# Changes to a minibinder against PTS glucose transporter subunit IIA

The target is PTS glucose transporter subunit IIA from Anaerostipes.

Target sequence: MFFRKKSRKKETTQEPIKSLKAMISGEIIPLEDVADPVFSSKALGEGIAIRPDGQVITAPCAGKISMIADTLHAVGITLNNGAELIIHEGLDTVSMNGEGFKVRVKNGEEISQGTPILEFDKALIEEKGFAADCILIVTNSDQFPNLTFTTESSAVQNETEICSF

Starting binder: SEEIIKELIELLEKRLEKYKIEDPEKAEILEELLEEIFKGIEKGSKQRIVRAIFKLNLQGIISPKEMRRFIMEL

In silico complex, binder last:
Amino acid sequence: MFFRKKSRKKETTQEPIKSLKAMISGEIIPLEDVADPVFSSKALGEGIAIRPDGQVITAPCAGKISMIADTLHAVGITLNNGAELIIHEGLDTVSMNGEGFKVRVKNGEEISQGTPILEFDKALIEEKGFAADCILIVTNSDQFPNLTFTTESSAVQNETEICSF
Amino acid sequence: SEEIIKELIELLEKRLEKYKIEDPEKAEILEELLEEIFKGIEKGSKQRIVRAIFKLNLQGIISPKEMRRFIMEL
């Protein structure tokens, strides 16, 4: 009886993430043009913003969920290249106390590119007087000297490359 | 920048005393973030301190106005 070794599923996290896809479709806004000096000054790190056409944010790459904001408006992701991402929906939206937000993932969850992570009610955000801009920050951007962001004016969710490392 | 860091720590320690009574889970989060701030001071890492301040805001421990002030004055 011939015993065949089954190929086992390898953990294949050895190839570092090289780029990010757009987490949502919409108008690309350079981080320096965001209407909040905490973001636009780059004090939190380098990043990009998208004024969304949709209401579902997807994972820009594979990674691990590292944090979910208490009021559900932001999610953190750790990448296998060591980058620490924060995706923050809206400006000042912490004050909505979770109203209009639905998280699709759990803290510690491994995710793949394109996985839905956060849903938001854009009409409600705007009705309450907040900007709905979706902001992506690399919080440890000083560790990535080749980090660049697209100069395109618009993004297609899960397709447009918005960032390279 | 030493003055703003002292002011931040004083504010957070006052809120920690309140949360220990009213919201023990938030108190634990705040203790962890204070530890991150102290590590940032020890290592001379401004970005570690800024990241901790941002997380304090994400957890509702400090307001957007407070976060903006502390980050911009570091």

All structures and binding outcomes here are computed predictions, not measurements.

## Trial 1: F54V, P64Y

Binder F54, in helix 3, rests against target F39, L44, I86 and H88, while P64, in helix 4, touches target V94. The variant is predicted to bind more weakly, so the starting design remains the current lead. Y64 adds a hydrogen bond to target D36, but V54 reaches only L44 and I86, probably underfilling this largely hydrophobic patch.

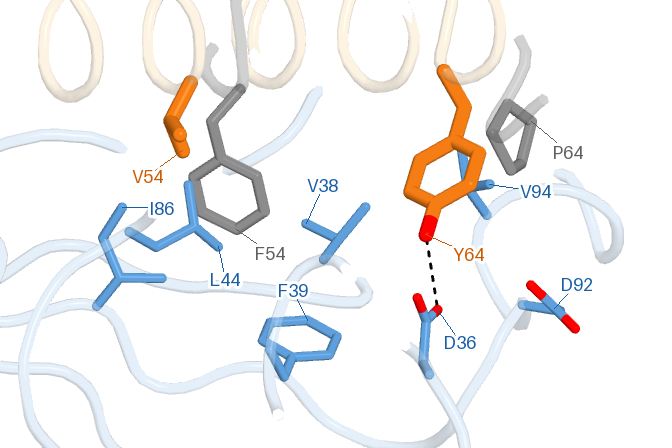
F54V and P64Y near target D36, F39, L44, I86 and V94, with old side chains gray, new ones orange and target residues blue. Dashes in these pictures mark polar contacts in a single prediction; the text goes by what most predictions agree on, which may be fewer bonds.

## Trial 2: I71T

Binder I71, in helix 4, grazes target V38, A43 and L44. Predicted binding is essentially unchanged, and I71 stays. Threonine makes no lasting contact, suggesting this position contributes little.

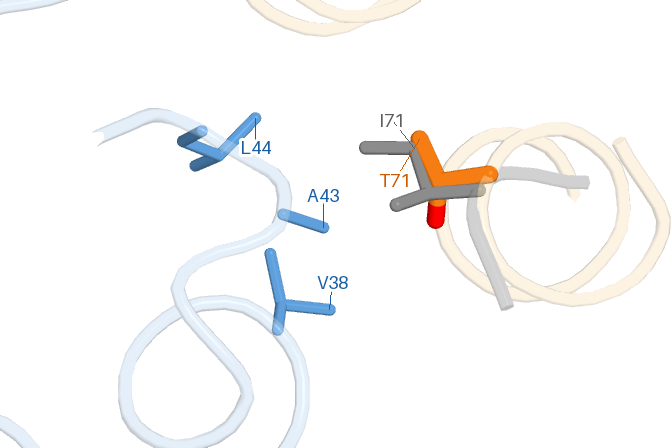
I71T beside target V38, A43 and L44.

## Trial 3: R51K

Binder R51, in helix 3, only brushes target E84 and T139. By the model, the variant is far more likely to bind, and it becomes the current lead. K51 lies against T139 and hydrogen-bonds to its backbone, while binder P64 and R68 gain packing with target D92 and D36. The slimmer lysine may seat better while keeping the positive charge.

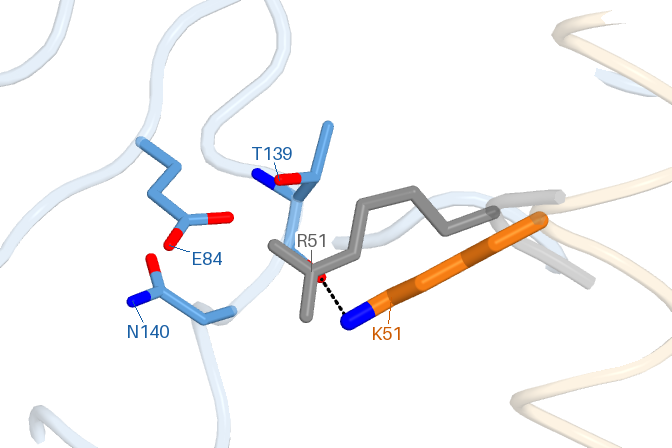
R51K with target E84, T139 and N140.

## Trial 4: V50A, N57F

In binder helix 3, V50 touches target A43 and N57 skims target V94. The pair is predicted to bind more tightly and is carried forward. F57 covers V94, a plausible hydrophobic gain, as binder P64 leaves it. A50 makes little contact but may let the helix settle: binder Q47 gains target L44 and S141, and K51 trades its backbone hydrogen bond for a salt bridge with target E84.

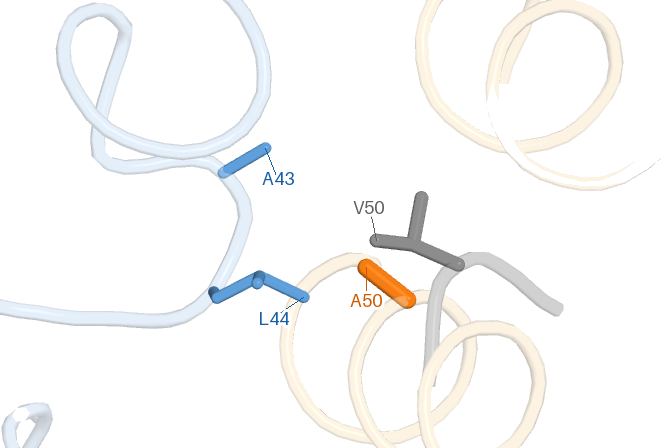
V50A beside target A43 and L44.

## Trial 5: Q47M, F57A, L58M, M67I

Binder Q47 hydrogen-bonds to target T139 and S141, F57 covers V94, and L58 sits against target M67, A69, A74 and I86. The binder's own M67 touches target V38. Predicted binding is much weaker, and all four changes are dropped. M47 loses the hydrogen bonds, M58 loses A74 and I86, and A57 and I67 make no lasting contact. Any of these losses could contribute.

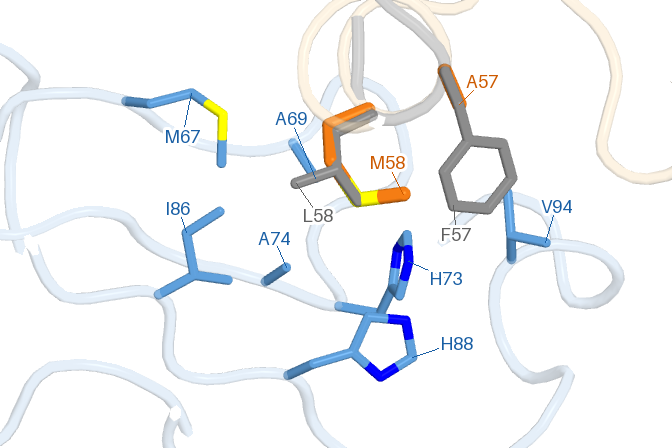
L58M and F57A near target M67, A69, A74, I86 and V94.

## Trial 6: F57N, R68K

Binder F57 covers target V94, and R68, in helix 4, touches V38 and forms salt bridges with target D36 and D92. The model finds this variant less likely to bind, so the current lead stands. N57 hardly reaches V94, and K68 loses D92. Arginine's broad charged end may be better at spanning the aspartates.

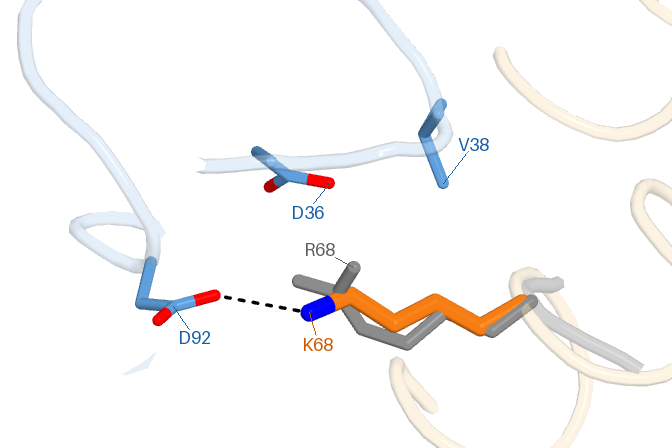
R68K with target D36, V38 and D92.

## Trial 7: Q47D, Q59R

Binder Q47 hydrogen-bonds to target T139 and S141. Q59, also in helix 3, touches target M67 and hydrogen-bonds to the backbone of target I68. The pair is predicted to bind much more weakly and is discarded. R59 trades its hydrogen bond for a salt bridge with target D70. D47 loses glutamine's contacts and puts a negative charge near target D142, a likely repulsion.

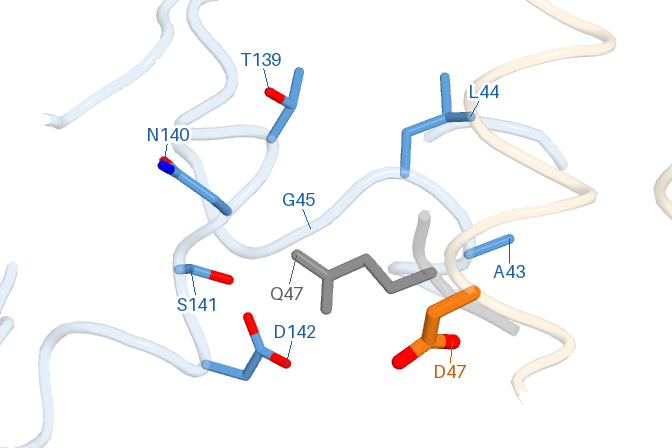
Q47D near target L44, T139, S141 and D142.

## Trial 8: P24R, R48Q, K55I, Q59K

Binder P24 makes no lasting contact, and R48 grazes target Q143. K55 and Q59 both touch target M67, with K55 also pairing with E84 and Q59 bonding to the I68 backbone. Predicted binding is tighter, making this the current lead. K59 keeps glutamine's contacts and adds a salt bridge to target D70, while binder Q47 gains packing with target T139 and N140. R24 and Q48 stay clear of the target, and I55 only brushes it. The new salt bridge is a plausible cause, though no change is isolated.

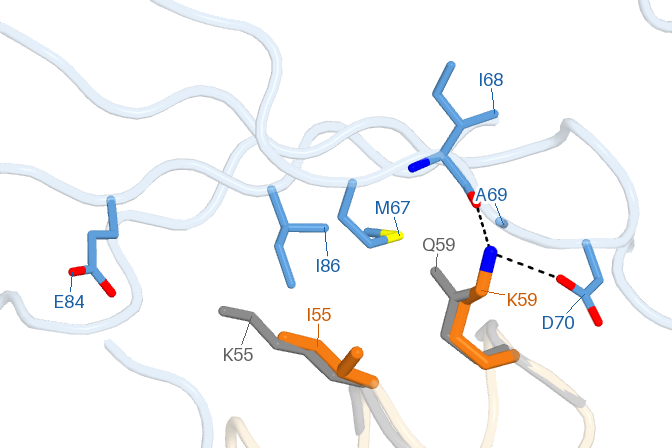
Q59K and K55I near target M67, I68, D70, E84 and I86.

## Trial 9: Q47A, K59V

Binder Q47 nestles against target L44, G45, T139 and N140 and hydrogen-bonds to S141 and D142. K59 engages target M67, I68 and D70. By the model, this variant is less likely to bind, and it is set aside. A47 merely grazes A43, and V59 grazes D70. Both are short and nonpolar, so the lost hydrogen bonds and salt bridge probably explain the decline.

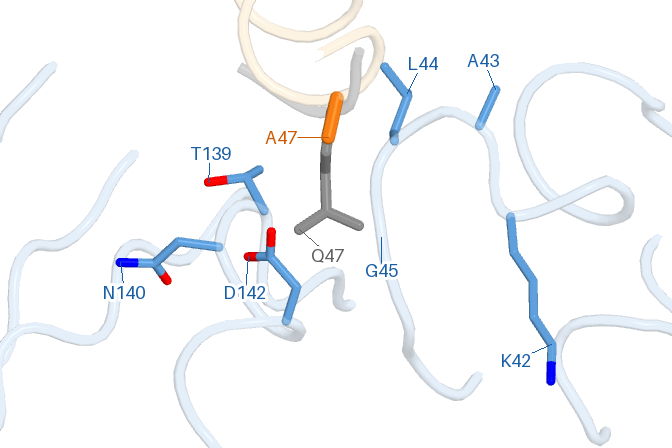
Q47A near target A43, L44, T139 and D142.

## Trial 10: L58G, R68V

Binder L58 lies against target M67, A69 and A74, and R68 pairs with target D36 and D92. Much weaker binding is predicted, so neither change is kept. G58 retains only its backbone hydrogen bond to target D70, and V68 only its V38 contact. Both hydrophobic packing and charge pairing disappear, and glycine may also loosen the helix.

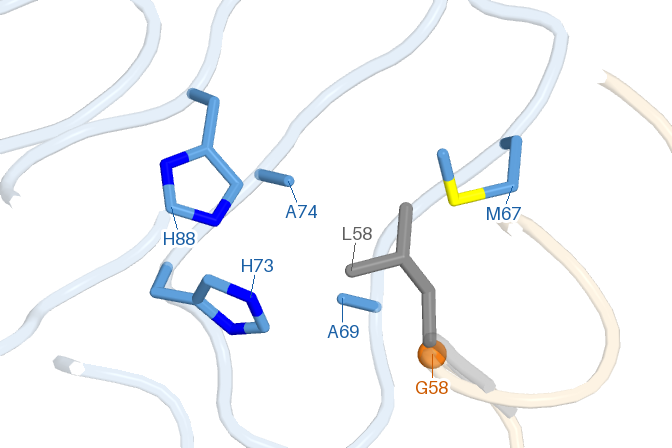
L58G beside target M67, A69 and A74.

## Trial 11: E13Q, K14E, E32G, E35N

These binder residues, in helices 1 and 2, make no lasting target contact. The model sees about the same likelihood of binding, and the current lead stays. The replacements also remain off the interface, which likely explains the tolerance.

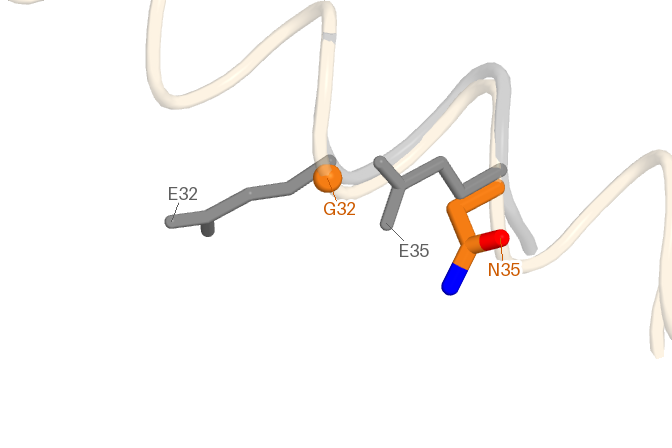
E32G and E35N, with no target residue close enough to show.

## Trial 12: G60I

Binder G60, in the loop after helix 3, lightly touches target D70. The variant is far less likely to bind, by the model, and is dropped. No reliable bound arrangement emerges, so contacts cannot explain the result. A branched side chain may crowd D70 or prevent a turn that glycine allows.

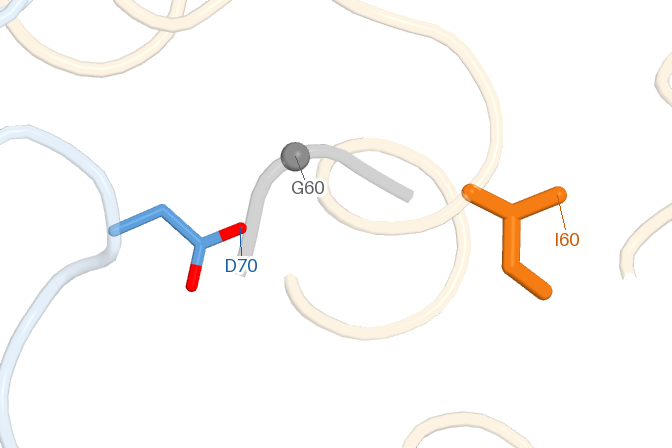
G60I near target D70, with the variant overlaid on the earlier design's pose.

## Trial 13: I71T

This change is now made on the current lead, where binder I71 still grazes target V38, A43 and L44. Predicted binding holds about level, and isoleucine is retained. T71 just brushes A43, again consistent with a peripheral position.

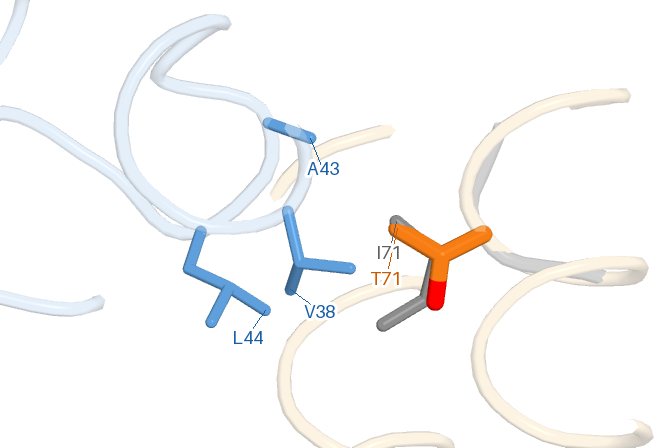
I71T near target V38, A43 and L44.

## Trial 14: Q47A, L58I

Binder Q47 hydrogen-bonds to target S141 and D142, while L58 touches target M67, A69 and A74 and bonds to the D70 backbone. The pair is predicted to bind far more weakly and is not kept. A47 loses its hydrogen bonds, and I58 loses both A74 and the backbone bond. The drop exceeds that in trial 9, which also had Q47A, hinting that isoleucine's branching near the backbone fits poorly here.

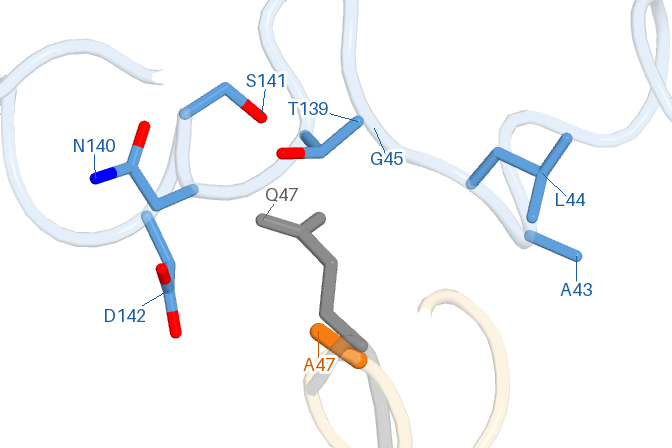
Q47A beside target L44, T139, S141 and D142.

## Trial 15: K26I

Binder K26, in helix 2, pairs with target D70 in the starting design but only skims it in the current lead. The prediction hardly moves, and K26 stays. I26 makes no lasting contact, perhaps at little cost because binder K59 already pairs with D70.

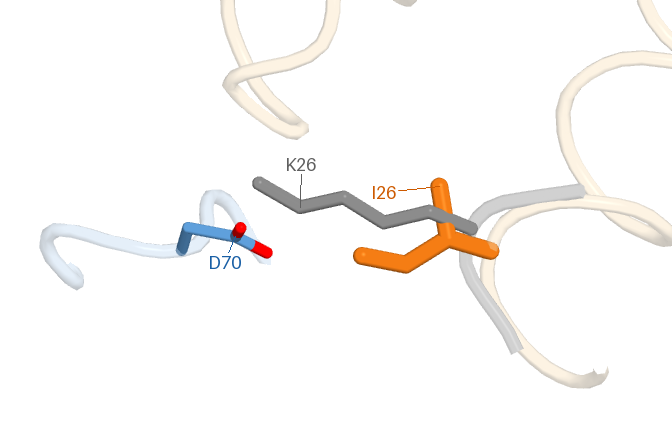
K26I near target D70.

## Trial 16: L58Y, M72T

Binder L58 sits against target M67, A69 and A74, and M72, in helix 4, touches target P37 and V38. Binding is predicted to weaken, leaving the current lead in place. Y58 additionally reaches target H73, I86 and H88, hydrogen-bonding to H88. However, binder F54 loses I86, K59 loses target M67, and T72 loses methionine's contacts. The ring may displace its neighbors, though M72T could also be responsible.

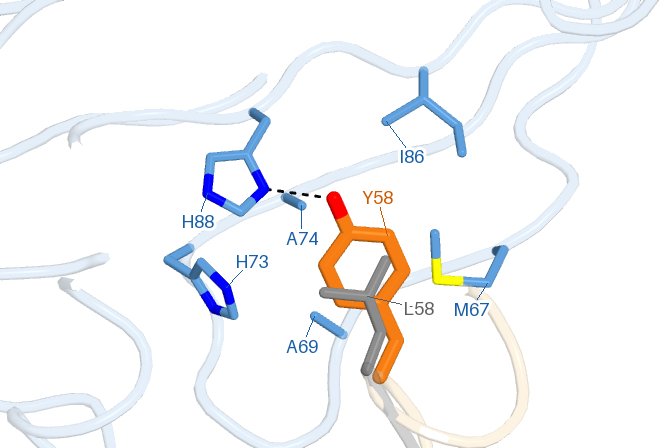
L58Y among target M67, A69, H73, A74, I86 and H88.

## Trial 17: L58F, R68K

Binder L58 occupies the patch of target M67, A69 and A74, while R68 pairs with target D36 and D92. By the model, binding becomes much less likely, and both changes are dropped. F58 spreads onto target H73, I86 and H88, but binder F54 loses V38, K59 loses target M67, and K68 forms neither salt bridge. The ring's extra contacts apparently fail to offset these losses.

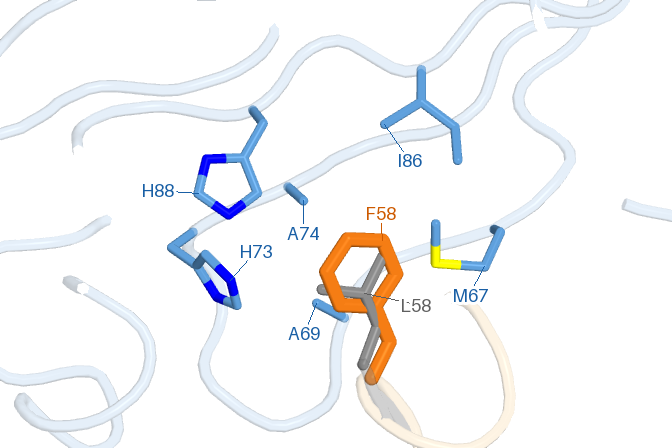
L58F among target M67, A69, H73, A74, I86 and H88.

## The final design

The best design comes from trial 8 and carries P24R, R48Q, V50A, R51K, K55I, N57F and Q59K. It is predicted to bind far more tightly than the start, with a confidently modelled interface.

Final binder: SEEIIKELIELLEKRLEKYKIEDREKAEILEELLEEIFKGIEKGSKQQIAKAIFILFLKGIISPKEMRRFIMEL

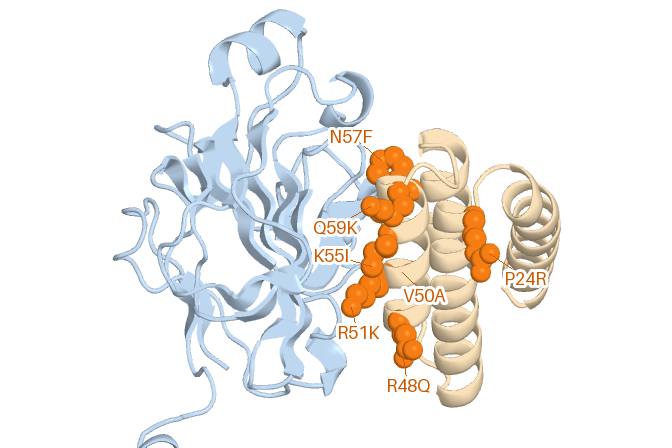
The final complex, with the target pale blue, the binder pale orange and side chains that differ from the start as orange spheres.

## What this target wants

The predictions favor a hydrophobic center on binder helix 3: F54 against target V38, F39, L44, I86 and H88, F57 over V94, and L58 against M67, A69 and A74. Every replacement for L58, smaller or larger, fares worse, though each comes with other changes. In helix 4, binder M67 and M72 add nonpolar contact around target V38.

Around this center, the model favors long polar side chains. Binder Q47 hydrogen-bonds to target S141 and D142, while K51, K59 and R68 pair with target E84, D70 and the D36/D92 pair, respectively. Lysine over arginine at 51 is the one gain traced to a single change.

The predictions argue against a negative charge at binder position 47, shorter side chains at 47, 54, 59 or 68, and isoleucine in place of G60. Positions 13, 14, 26, 32, 35 and 71 appear to tolerate the changes tried.